# Mutating a nanobody against Moorella ThiS

The target is the sulfur carrier protein ThiS from Moorella.

Target sequence: MKVLLNGREEDVPTSVTIEQLLNSKKITPGAVIVVVNSEVVKRELWPDFVIKEQDQVEVIRIVGGG

Starting nanobody, numbered sequentially along the chain: QVQLVESGGGLVQAGASLRLSCAASGSSPSIRIHRVGWYRQAPGKQRELVAAIREVTGDTNYADSVKGRFTISRDRAKNMVYLQMNSLKPEDTAVYYCNFRYIYRATLKSSWGQGTQVTVSS

Nothing here has been tested at the bench: all structures and all effects on binding are computed predictions.

## Step 1: S30W/R54A

The binder's S30, in CDR1, only grazes the target's K52, while R54, in CDR2, forms a salt bridge with the target's D48. Once S30W/R54A is made, the binder is predicted to grip ThiS far more loosely than the starting design does.

The variant has no reliable placement on the target, so there are no new contacts to inspect. Alanine cannot pair with a carboxylate, which makes the missing salt bridge a reasonable suspect, but a bulky tryptophan could also crowd CDR1. The starting design remains the parent sequence.

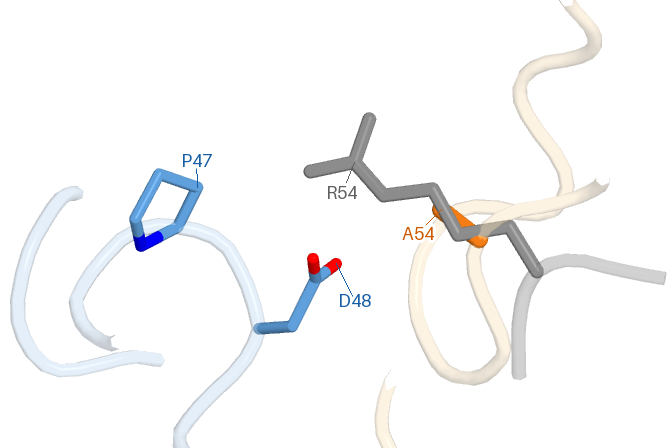
R54A beside the target's P47 and D48, with the old side chain in gray, the new one in orange and target residues in blue. Only one of the repeated predictions is pictured each time, with dashes for its possible hydrogen bonds; the discussion ignores those that don't recur across predictions.

## Step 2: S28N

S28 sits in the binder's CDR1 and makes only glancing contact with the target's K52. In the model, S28N has an essentially neutral influence on binding.

Asparagine brushes K52 just as serine does. Nearby, a close approach between the like charges of the binder's R32 and the target's K52 disappears, without evident benefit. Position 28 seems too peripheral for an exchange of small polar residues to matter, and the mutation is not kept.

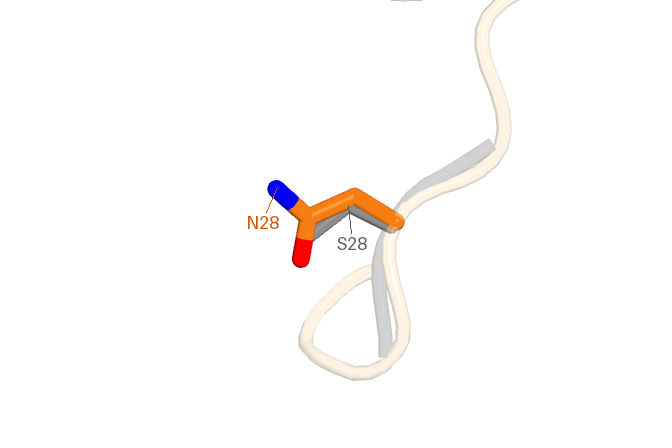
S28N in close-up, with no target residue near enough to be drawn.

## Step 3: H34A

The binder's H34, in CDR1, packs against and hydrogen bonds to D48, which lies in a helical part of the target. With H34A, the predicted affinity for ThiS rises.

Alanine gives up the hydrogen bond but still rests against D48. Elsewhere in the binder, R54 gains a hydrogen bond to the backbone of the target's P47, I103 now reaches D48, and A106 loses its packing against the target's E39. My reading is that the smaller side chain lets its neighbors settle around the helix, which is worth more than the histidine's hydrogen bond. H34A joins the parent sequence.

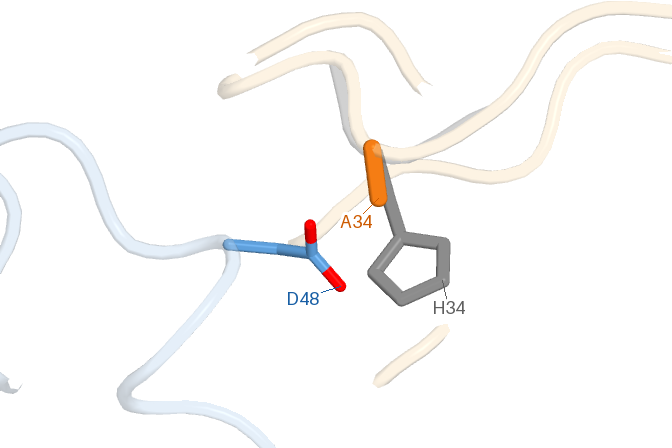
H34A next to the target's D48.

## Step 4: I31V/Y104D

The binder's I31, in CDR1, hydrogen bonds through its backbone to the target's K52. Y104, in CDR3, has no lasting contact with ThiS. Once I31V/Y104D is made, the binder is expected to hold the target more tightly than the parent sequence does.

Valine keeps the backbone hydrogen bond, which needs no particular side chain, and D104 stays off the target like the tyrosine before it. The contacts do not explain the gain, and neither mutation can claim it alone. Both are carried forward.

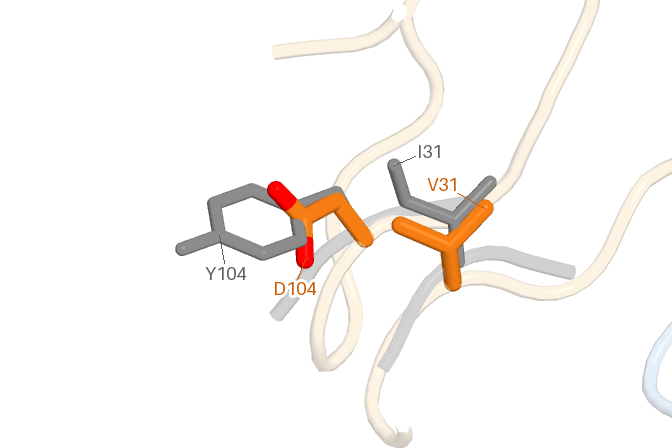
I31V and Y104D, with no target residue within drawing range.

## Step 5: S28N/V31I/K109E

In the binder's CDR1, S28 skims the target's K52 and V31 bonds to it through the backbone. K109, in CDR3, makes no steady contact with the target. Together, these mutations have about a neutral influence on predicted binding.

N28 and I31 reproduce the old contacts, and E109 does not engage ThiS either. That fits the idea that conservative swaps at the edge, and even a charge reversal off the interface, can be tolerated, although opposing effects could be canceling. The parent sequence is unchanged.

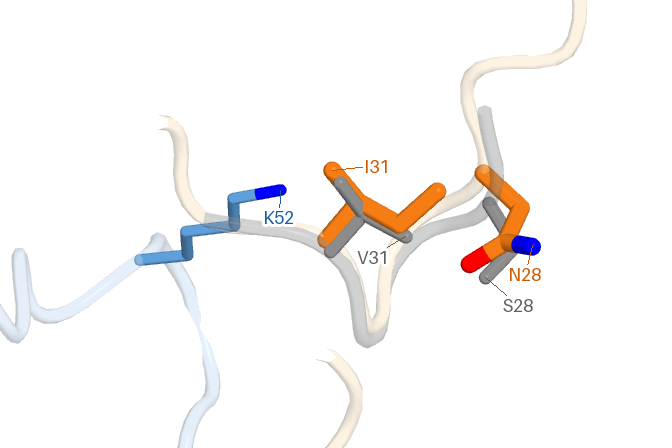
V31I and S28N, shown with the target's K52.

## Step 6: V31I/A34G

The binder's V31 has its backbone hydrogen bond to the target's K52, and A34 lies against the target's D48. With V31I/A34G, the computed affinity falls sharply.

The model no longer settles on a trustworthy complex. Isoleucine at 31 has been tolerated in earlier designs, so suspicion falls on the glycine, though it is not tested alone. Glycine removes the methyl group that touches D48 and makes the backbone more flexible. Position 34 may therefore need a small side chain rather than none at all. The pair is dropped.

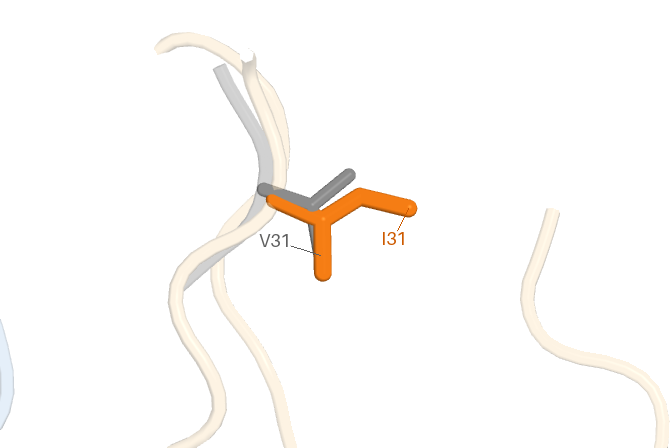
V31I in close-up, where no target residue is close enough to appear.

## Step 7: R32S/V56N

The binder's R32, in CDR1, packs against the target's F49 and K52, hydrogen bonds to the backbone of V50 and forms a salt bridge with D55. V56, in the binder's CDR2, rests on the target's T17 and D48. Once R32S/V56N is made, the modeled grip is looser than that of the parent sequence.

S32 keeps the bond to the V50 backbone, packs on V50 and hydrogen bonds to K52, but loses F49 and D55. N56 only brushes T17, P47, D48 and V50, and the binder's P29 loses its backbone hydrogen bond to K52. Serine's new contacts probably cannot make up for a lost salt bridge and weaker packing at 56, though the blame cannot be divided. Neither mutation is kept.

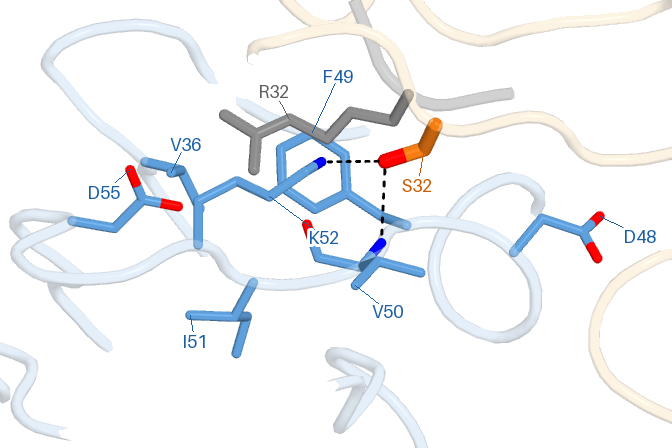
R32S among the target's V36, D48, F49, V50, I51, K52 and D55.

## Step 8: R54L/L108I

The binder's R54 pairs with the target's D48, and L108, in CDR3, packs against L45 in the same helical stretch. R54L/L108I is predicted to strongly disfavor binding.

No dependable binding mode emerges. Leucine at 54 offers bulk without a positive charge, so this result, like step 1, is consistent with D48 needing its partner. However, isoleucine branches closer to the backbone than leucine and could also spoil the fit against L45. The parent sequence stays.

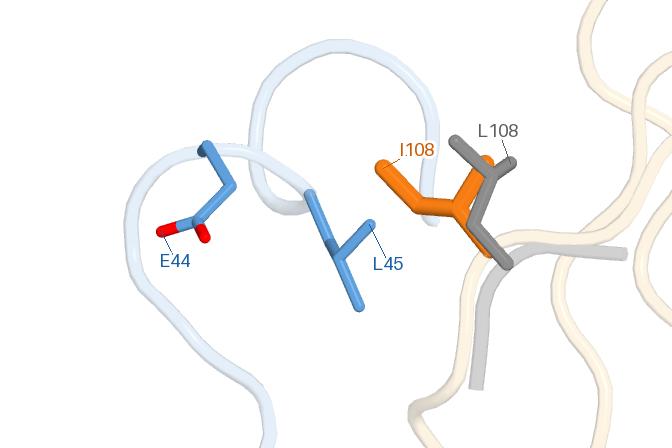
L108I alongside the target's E44 and L45.

## Step 9: V31I/K109E/S110D

The binder's V31 holds the target's K52 by a backbone hydrogen bond, while K109 and S110, in CDR3, have no persistent target contacts. With V31I/K109E/S110D, the predicted affinity goes up.

I31 retains the hydrogen bond, and neither acidic residue makes steady contact with ThiS, so the contacts leave the improvement unexplained. Step 5 shares V31I and K109E and is neutral, which hints at S110D, but that variant also carries S28N. An indirect effect on the shape of CDR3 is possible. All three mutations enter the parent sequence, returning position 31 to its original isoleucine.

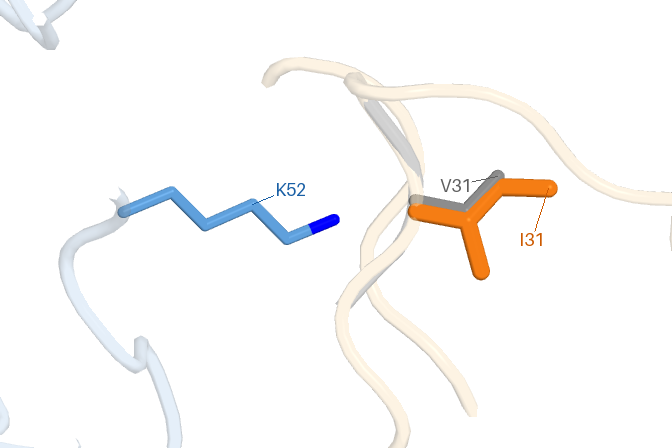
V31I with the target's K52.

## Step 10: R32H

The binder's R32 lies against F49 and K52 in a target loop, bonding to the V50 backbone and pairing with D55. Once R32H is made, the binder is predicted to hold ThiS much more weakly than the parent sequence does.

Histidine preserves the packing and the hydrogen bond, but the salt bridge with D55 is gone. As a lone mutation, this is direct evidence that the arginine matters in the model. Histidine is shorter and mostly uncharged at neutral pH, so the likely cost is the ion pair, which serine also fails to make in step 7. R32 is retained.

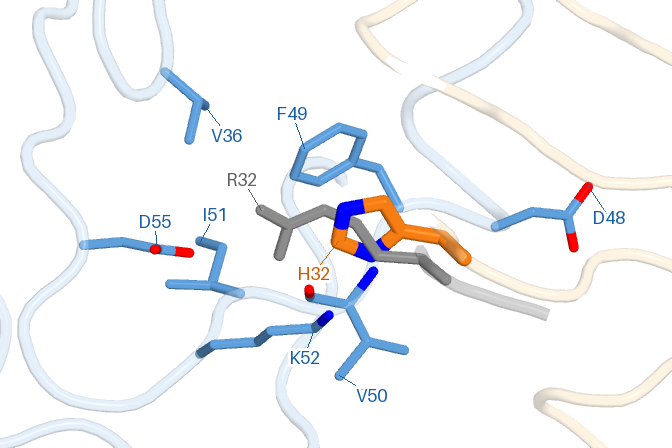
R32H surrounded by the target's V36, D48, F49, V50, I51, K52 and D55.

## Step 11: R54V/V56I/L108I

The binder's R54 bonds to the target's P47 backbone and pairs with D48, V56 packs against T17 and D48, and L108 meets L45. In the prediction, R54V/V56I/L108I heavily disfavors binding.

The variant cannot be placed on ThiS with confidence. Valine's side chain can supply neither of the arginine's polar interactions, and every replacement of R54 so far accompanies a large drop. Each comes with other mutations, though, so the case for R54 is circumstantial. None of these changes is carried forward.

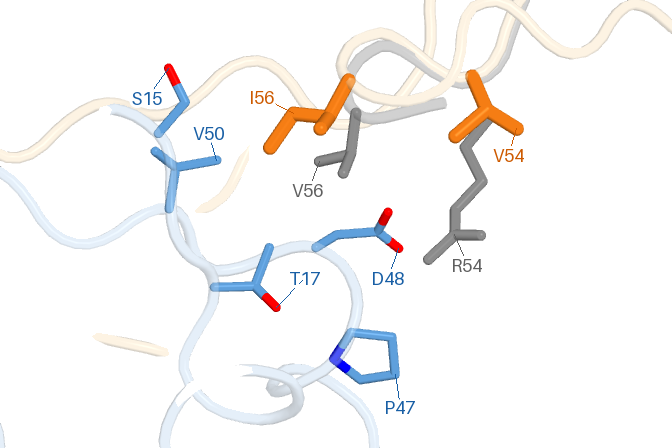
V56I and R54V, laid onto the earlier design's pose, near the target's S15, T17, P47, D48 and V50.

## Step 12: V56I

The binder's V56 sits against the target's T17 and D48. With V56I alone, the modeled affinity falls.

Isoleucine still touches T17, but now packs on S15 instead of D48. The extra carbon apparently does not fit the same spot and shifts the contact away from the helix. Asparagine also loses firm packing on D48 in step 7, suggesting that both valine's size and its nonpolar surface suit this site. The parent sequence keeps V56.

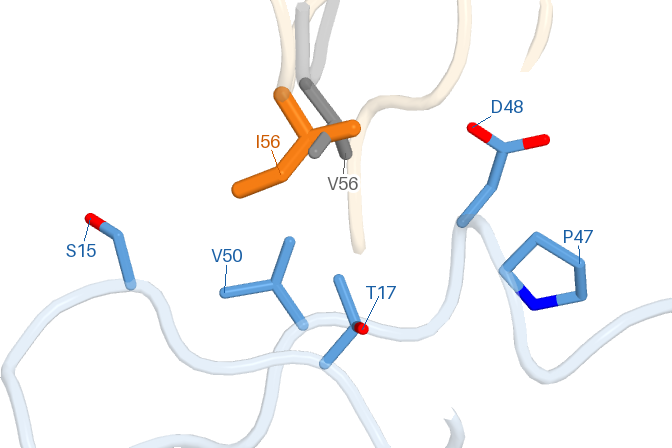
V56I near the target's S15, T17, P47, D48 and V50.

## Step 13: R32W/A34H/I103F

The binder's R32 engages the target's F49, V50, K52 and D55, and A34 touches D48. I103, in CDR3, packs against the target's L45, D48 and F49. Once R32W/A34H/I103F is made, the expected grip is far looser than the parent sequence's.

The model gives no convincing arrangement of the two proteins. Tryptophan cannot form a salt bridge with D55, histidine undoes the favorable change of step 3, and phenylalanine adds a rigid ring. Crowding around D48 and F49 is plausible, but no single culprit can be named. The variant is set aside.

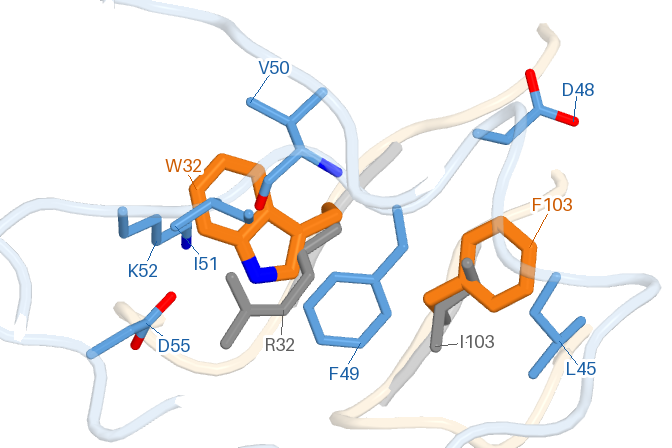
R32W and I103F, superimposed on the earlier design's pose, with the target's L45, D48, F49, V50, I51, K52 and D55.

## Step 14: I103T

The binder's I103 covers a largely hydrophobic patch formed by the target's L45, D48 and F49. I103T is computed to strongly disfavor binding.

This mutation by itself leaves the model unsure where the nanobody sits. Threonine branches like isoleucine, but is shorter and carries a hydroxyl. It probably fills the patch poorly and puts a polar group against L45 and F49, where nonpolar surface is a better match. I103 stays in the parent sequence.

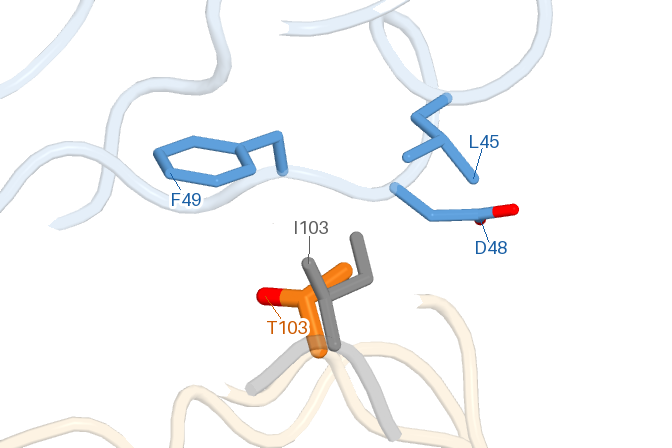
I103T facing the target's L45, D48 and F49.

## Step 15: R32G/I103L

The binder's R32 reaches along the target's loop from F49 to D55, and I103 contacts F49 as well, along with L45 and D48. With R32G/I103L, the predicted affinity drops steeply.

No credible docked structure results. Glycine removes all of the arginine's side-chain interactions, and given step 10, that could be enough. Leucine keeps the size and hydrophobicity of isoleucine with a different shape, but this pairing cannot tell us whether it would be tolerated. Both mutations are discarded.

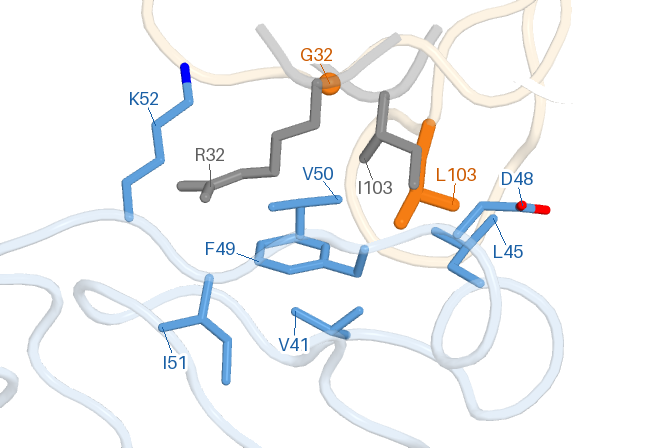
R32G and I103L, placed on the earlier design's pose, with the target's V41, L45, D48, F49, V50, I51 and K52.

## Step 16: R32Q/A106L/L108K

The binder's R32 pairs with the target's D55 while contacting F49, V50 and K52. In CDR3, A106 packs against the target's V41 and L108 against L45. Once R32Q/A106L/L108K is made, the binder is predicted to grip far less tightly than the parent sequence does.

The placement on ThiS is again uncertain. Glutamine can hydrogen bond but has no charge to offer D55, leucine may be too large beside V41, and lysine brings a charge to a hydrophobic contact. Any of these could contribute, and the parent sequence is left as it is.

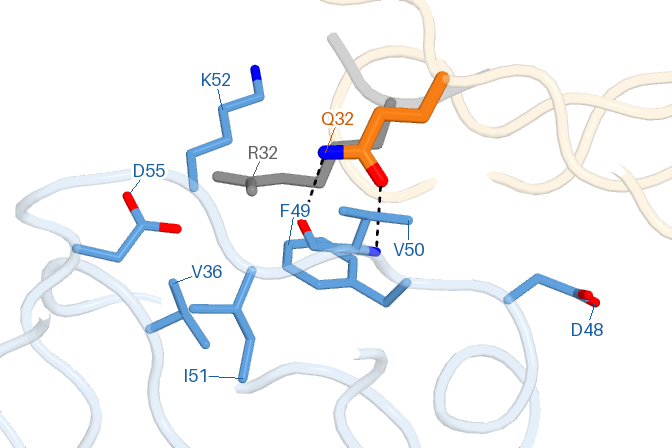
R32Q amid the target's V36, D48, F49, V50, I51, K52 and D55.

## The resulting design

The best design overall comes from step 9 and differs from the start by H34A/Y104D/K109E/S110D. It is predicted to bind far better than the starting nanobody, with a confidently modeled interface.

Final sequence: QVQLVESGGGLVQAGASLRLSCAASGSSPSIRIARVGWYRQAPGKQRELVAAIREVTGDTNYADSVKGRFTISRDRAKNMVYLQMNSLKPEDTAVYYCNFRYIDRATLEDSWGQGTQVTVSS

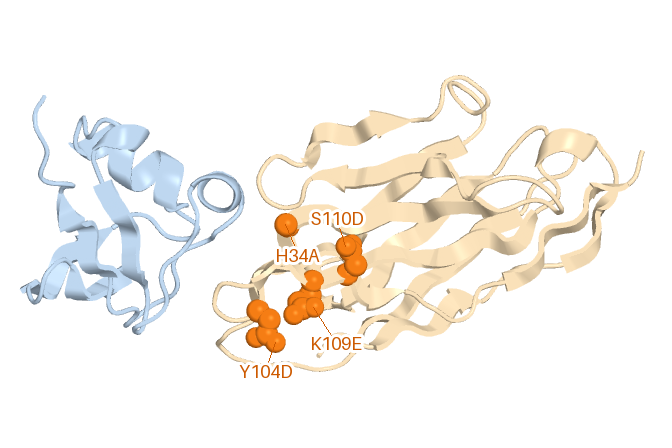
The whole final complex, with the target in pale blue, the binder in pale orange and side chains that differ from the start as orange spheres.

## What ThiS wants from a binder

The predictions favor positive charges placed against the target's acidic residues, with well-fitted nonpolar side chains beside them. The clearest requirements in the binder are arginine at 32, reaching the target's D55 while packing on F49, and isoleucine at 103, covering L45, D48 and F49. Arginine at 54, paired with D48, also looks important, though it is never changed alone.

Around the target's D48, compact side chains are favored: alanine at binder position 34 and valine at 56. The binder's P29 and I31 hold K52 through their backbones, and valine also serves at 31. In CDR3, R105 pairs with the target's E39, A106 meets V41 and L108 meets L45, but their individual worth is not established. Acidic residues at binder positions 104, 109 and 110 appear in improved designs, for reasons the contacts do not reveal.

The predictions argue against giving up R32 or R54, putting a small polar residue at 103, enlarging 56, or restoring histidine at 34. Glycine at 34 is probably best avoided too.